# Fitting a minibinder to CysO-cysteine peptidase

How does a small protein cover exposed hydrophobic side chains while accommodating the charges around them? This site on CysO-cysteine peptidase from Bacillota poses that problem, with leucines and a phenylalanine lying among lysines, arginines and acidic residues on helices and loops.

The target sequence is: MTIRLTLAHYQEILAHALSVYPVEACGLLAGTRETNCARVRRVYPMTNVDRSPQHFTLDPKEQFTVLKDVRKNSYRLLGNFHSHPSTSARPSEEDKRLALDKEMSYLILSLADKTQPVLKCFSFKHGLMLEETLLIEEQVLKRELLAPICTEAFRNPFTN

The starting minibinder, 64 residues long, is: MTQEEFDALEEGDRAWVLASYLSGDEDDPRFLATVKGKGETYVAFVEGGDPIFITDAKYLEAVQ

All structures and outcomes here are computed predictions, and none has been measured. Each variant is compared with its parent, the best design up to that point.

## 1. F53Q+T55N

The binder's Phe53, in strand 4, lies against target Gln63 and Met104, and its loop residue Thr55 touches target Thr57. Is predicted binding gained or reduced with F53Q+T55N?

Gained, by a wide margin, and this variant becomes the parent. Gln53 gives up the ring's packing but keeps a backbone hydrogen bond to target Gln63, while Asn55 meets target Pro60. Contacts shift elsewhere too: binder Thr41 gains a hydrogen bond to target Thr57, and binder Lys36 loses its salt bridge to target Asp101. The binder may be settling into a better fit, though neither mutation can be credited alone.

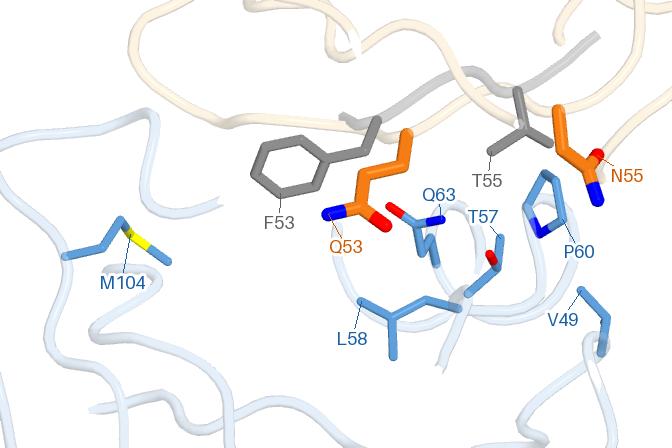
F53Q+T55N near target Thr57, Pro60, Gln63 and Met104, with old side chains gray, new ones orange and target residues blue. In every panel, a dashed line is a polar contact in that particular model; a bond that most other predictions lack is treated as absent in the text.

## 2. P51I+A57P

Binder Pro51, in strand 4, rests on target Leu77 and Met104, while the binder's loop residue Ala57 makes no lasting contact. Going by predicted binding, is P51I+A57P one to keep or toss?

Either, as modelled binding hardly changes, so the parent stays. Ile51 touches target Asp101 instead, and Pro57 remains out of contact. Position 51 appears to tolerate another modest nonpolar side chain.

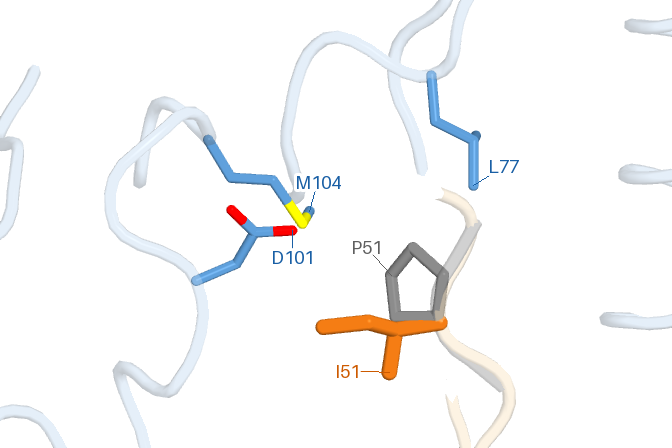
P51I with target Leu77, Asp101 and Met104.

## 3. I52E

Binder Ile52, in strand 4, sits against target Gln63, Phe64 and Leu67. Does I52E improve predicted binding over the parent?

No, it declines steeply. The variant has no reliable placement on the target. A likely reason is that a carboxylate pays heavily to leave water for this largely hydrophobic patch.

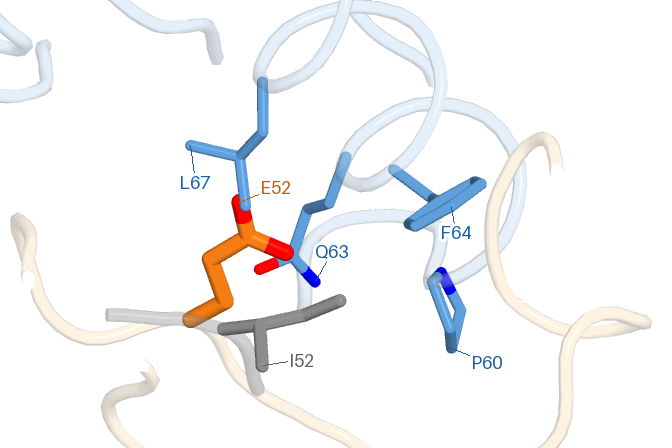
I52E laid onto the earlier design's pose, beside target Gln63, Phe64 and Leu67.

## 4. K36W+D50W

Binder Lys36, in strand 2, grazes target Leu100. Binder Asp50, in strand 4, touches target Leu67 and forms a salt bridge with target Arg71. True or false: K36W+D50W is expected to outperform the parent.

False, it is expected to underperform. Trp36 covers target Leu100 and Asp101, and Trp50 spreads over target Leu67, Val70, Arg71 and Leu77. The added packing may not repay the lost salt bridge, although either tryptophan could be responsible.

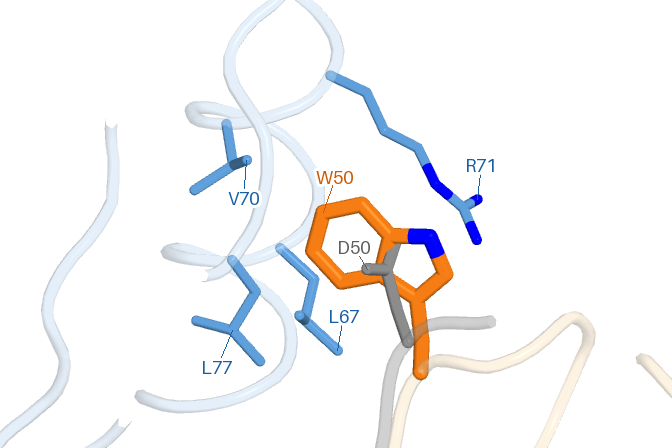
D50W with target Leu67, Val70, Arg71 and Leu77.

## 5. Y21K+G39S

Binder Tyr21, in helix 2, only brushes target Lys61, and the binder's loop residue Gly39 scarcely reaches target Leu98. Is modelled binding gained or reduced with Y21K+G39S?

Gained, and both mutations are carried forward. Lys21 still only brushes target Lys61, whereas Ser39 now rests against target Leu98. That closer fit plausibly explains the gain, but the pairing leaves it unproven.

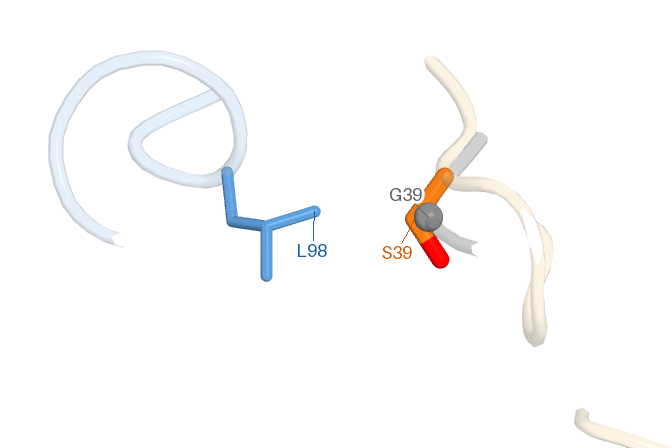
G39S beside target Leu98.

## 6. S23Y

Binder Ser23, in helix 2, lies against target Phe64. On computed binding, should S23Y be kept or tossed?

Tossed, because predicted binding worsens greatly. No dependable bound arrangement emerges. Serine is small enough to let the helix approach the target's ring closely, and tyrosine probably needs more room than is available.

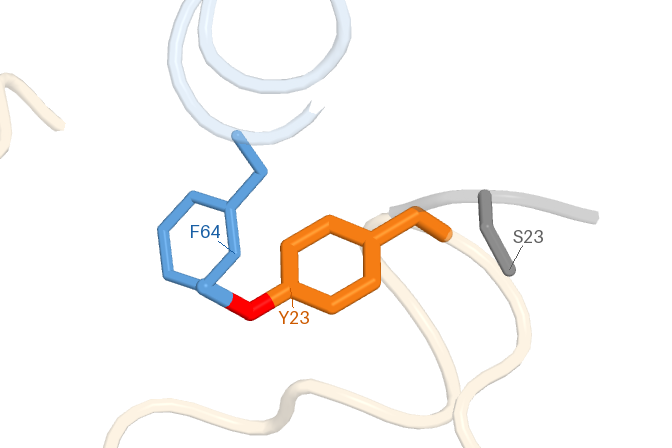
S23Y beside target Phe64.

## 7. L22K+E40I

Binder Leu22, in helix 2, contacts target Pro60, Lys61 and Phe64, while the binder's loop residue Glu40 skims target Arg97. Compared with the parent, does L22K+E40I have better predicted binding?

No, it falls sharply, and the binder's position becomes uncertain. Lys22 would put a positive charge on a hydrophobic contact next to target Lys61. That seems the likelier cause, though E40I may contribute.

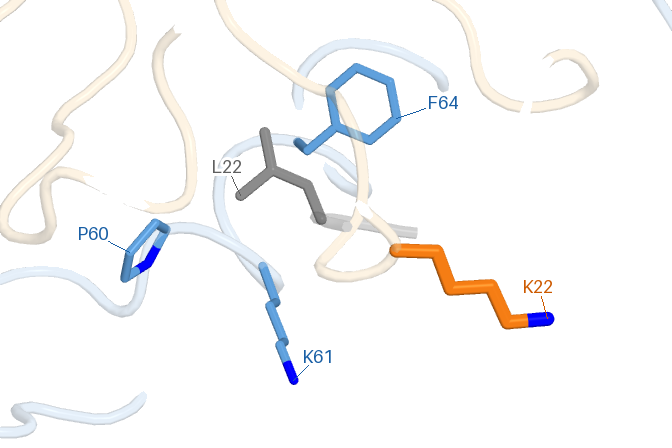
L22K laid onto the earlier design's pose, with target Pro60, Lys61 and Phe64.

## 8. E40D+E47P

Binder Glu40 lies just within reach of target Arg97, and binder Glu47, in strand 3, forms a salt bridge with target Arg71. True or false: E40D+E47P is predicted to bind better than the parent.

False, it is predicted to bind worse. Neither new residue holds a contact, although binder Ile52 picks up target Leu67. The lost salt bridge may matter, and proline, which lacks a backbone amide hydrogen, may disturb the strand. The effect of E40D cannot be separated out.

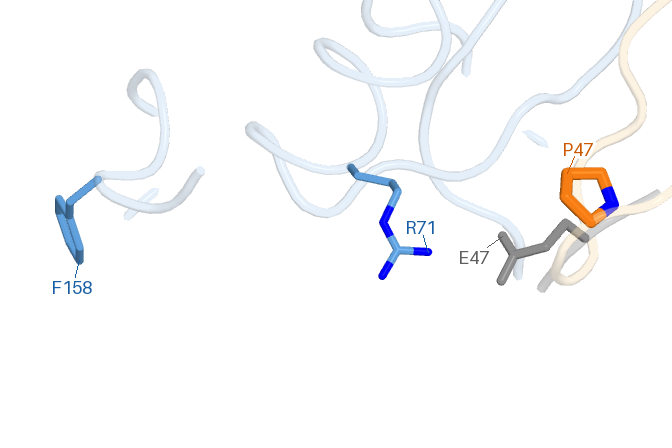
E47P with target Arg71 and Phe158.

## 9. Q53T

Binder Gln53 hydrogen-bonds to target Gln63 through its backbone. Is computed binding gained or reduced with Q53T?

Neither, it is essentially unchanged, and Gln53 stays. Thr53 keeps the backbone bond and adds a side-chain hydrogen bond to target Gln63, while binder Ile52 gains contact with target Leu67. The new bond may do little more than replace one with water.

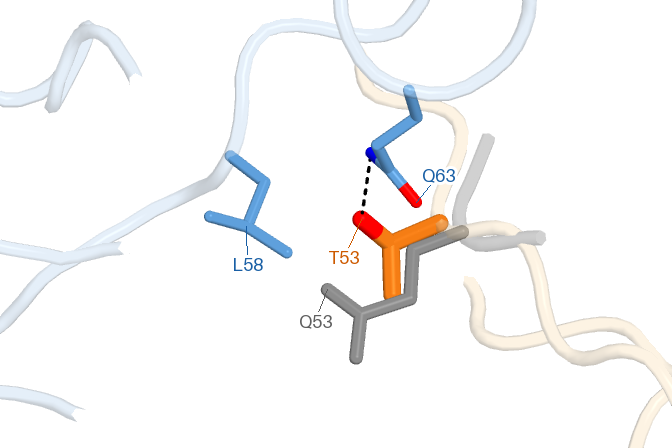
Q53T with target Leu58 and Gln63.

## 10. L22A+Q53E

Binder Leu22 covers target Pro60, Lys61 and Phe64, and the backbone of binder Gln53 bonds to target Gln63. Does predicted binding make L22A+Q53E one to keep or toss?

Toss, as it is modelled to bind far worse, with no convincing placement. Alanine is probably too short to fill the leucine's space. Glu53 also brings a charge to the interface, so the damage could come from either mutation or both.

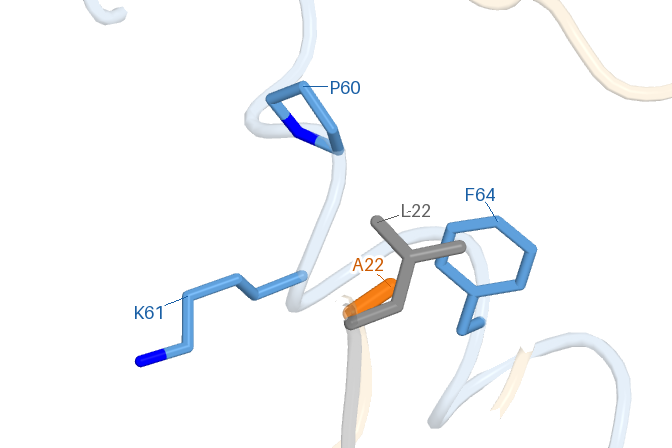
L22A with target Pro60, Lys61 and Phe64.

## 11. A44Y

Binder Ala44, in strand 3, makes only glancing contact with target Leu100. Does A44Y improve on the parent's modelled binding?

No, it declines greatly. Tyr44 does press against target Leu100, but binder Leu22 loses contact with target Lys61. The ring may wedge the partners out of alignment, although these small contact changes do not explain so large a drop.

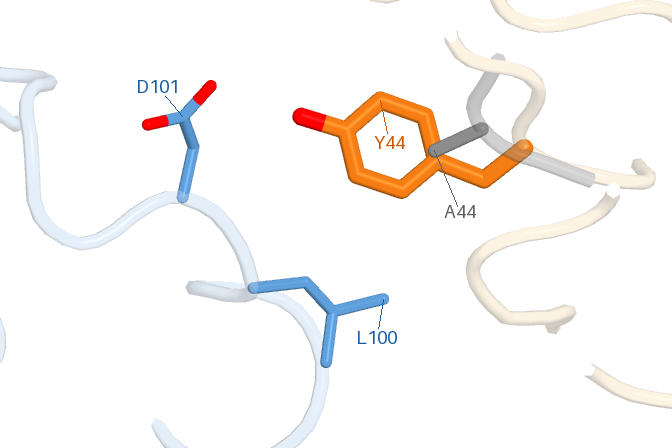
A44Y with target Leu100 and Asp101.

## 12. R30I+N55Y

In the binder's loops, Arg30 has no stable target contact and Asn55 rests on target Pro60. True or false: R30I+N55Y is expected to outperform the parent.

False, it is expected to fall far short, and no bound position is predicted with confidence. Threonine and asparagine both fit at position 55, so crowding by tyrosine is a reasonable guess. An effect of Ile30 on its loop remains possible.

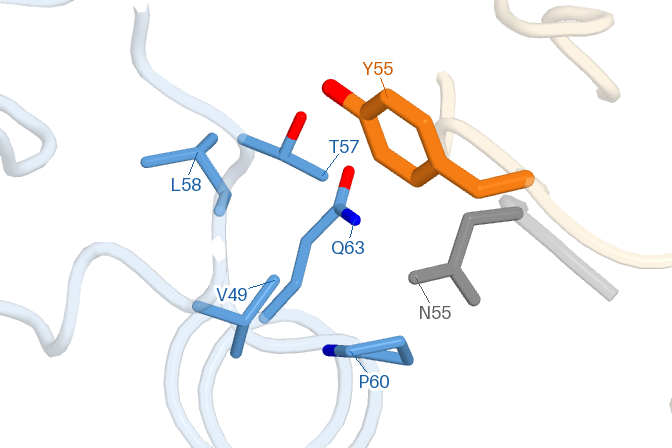
N55Y with target Thr57, Leu58, Pro60 and Gln63.

## 13. R30Y+P51W

Binder Arg30 has no regular partner on the target, whereas binder Pro51 sits by target Leu77 and Met104. Is predicted binding gained or reduced with R30Y+P51W?

Reduced, and severely. Tyr30 stays out of contact. Trp51 touches target Leu77 and Met104 and reaches target Leu28, while binder Asp28 meets target Phe64. Since isoleucine is tolerated at position 51, tryptophan may exceed a size limit, but the contacts alone do not explain the loss or clear R30Y.

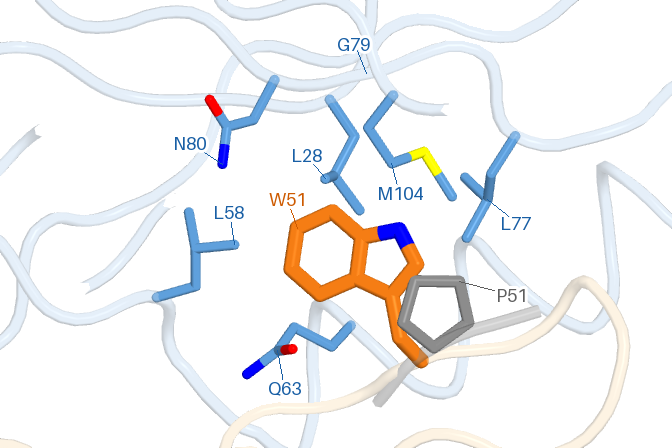
P51W with target Leu28, Leu77 and Met104.

## 14. K21F

Binder Lys21, in helix 2, only grazes target Lys61. For predicted binding, is K21F one to keep or toss?

Either, since modelled binding is about the same, and Lys21 remains. Phe21 makes the same marginal contact. This indifference to charge or ring suggests that Ser39 matters more than Lys21 in variant 5.

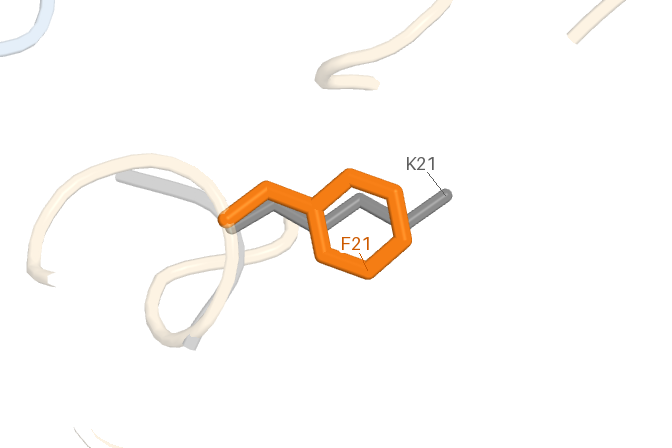
K21F, with no target residue close enough to be drawn.

## 15. R30M

The binder's loop residue Arg30 makes no persistent contact with the target. Is computed binding better with R30M than with the parent?

No, it is on a par, and the parent stays. Met30 also finds no partner, so the arginine seems dispensable. This points toward N55Y and P51W in variants 12 and 13, although methionine may suit the loop better than isoleucine or tyrosine does.

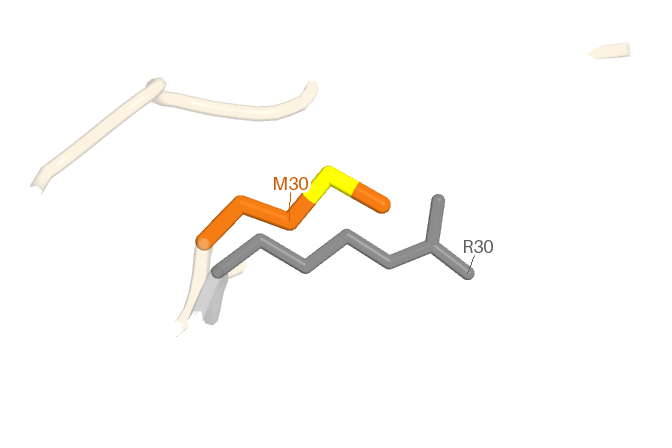
R30M, with no target residue near enough to show.

## 16. G49D

Binder Gly49, in the loop before strand 4, lightly touches target Met104. True or false: G49D is predicted to bind better than the parent.

True, and it becomes the new parent. Asp49 forms a salt bridge with target Lys102, and binder Pro51 gains contact with target Leu100. The charge pair probably anchors the loop and helps seat the adjoining strand.

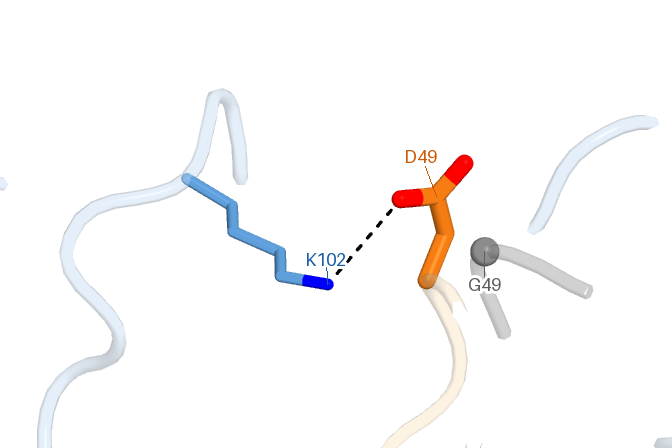
G49D beside target Lys102.

## 17. S23H

Binder Ser23 sits close against target Phe64. Is modelled binding gained or reduced with S23H?

Reduced, by a large margin. His23 touches target Phe64 and Lys68 and hydrogen-bonds to that lysine, but binder Ile52 loses contact with target Gln63. As with tyrosine here, the ring probably crowds the interface, at a cost the new bond cannot cover.

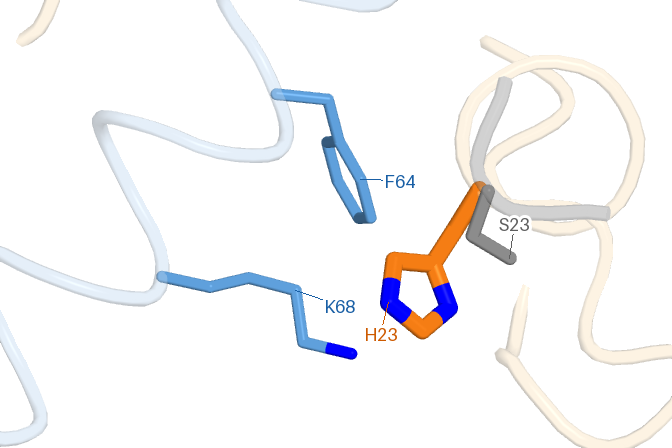
S23H with target Phe64 and Lys68.

## What this target asks of a binder

The best design overall is variant 16, which carries Y21K+G39S+G49D+F53Q+T55N. It is predicted to bind far better than the start, and its interface is modelled with confidence.

Its sequence is: MTQEEFDALEEGDRAWVLASKLSGDEDDPRFLATVKGKSETYVAFVEGDDPIQINDAKYLEAVQ

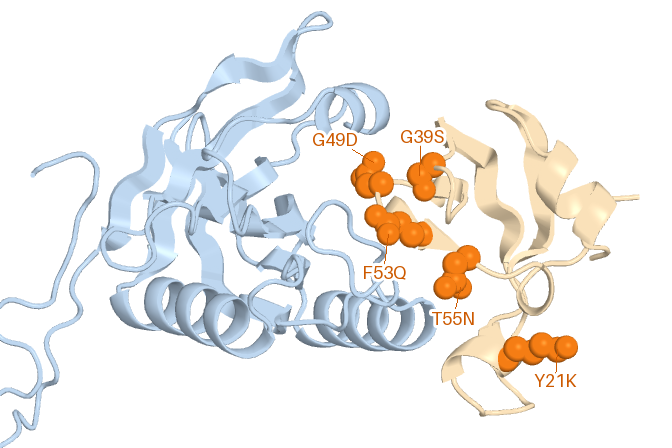
The whole final complex, with the target pale blue, the binder pale orange and side chains that differ from the start as orange spheres.

The predictions favor a close, largely nonpolar fit around target Phe64, supplied by binder Ala19, Leu22, Ser23 and Phe31. Position 22 appears to need a substantial hydrophobic side chain, and position 23 a small one. On strand 4, they favor nonpolar Ile52 against target Gln63 and a modest residue at position 51 beside target Leu77, Leu100 and Met104.

Neutral polar residues do well nearby: glutamine or threonine at binder position 53, together with Asn55 against target Pro60, and probably serine at position 39. Acidic residues are favored where they face the target's positive charges. Binder Asp49 pairs with target Lys102, binder Glu47 and Asp50 with target Arg71, and binder Asp28 with target Lys68, though only Asp49 is tested alone. Binder positions 21 and 30 allow some freedom.

The predictions argue against a carboxylate at binder position 52 and bulky rings at 23 or 44. With less certainty, because the mutations come in pairs, they also disfavor large aromatics at 51 or 55, shortening or charging Leu22, and giving up salt bridges to target Arg71. On this surface, the models generally reward matching size and charge over adding bulk to make more contacts.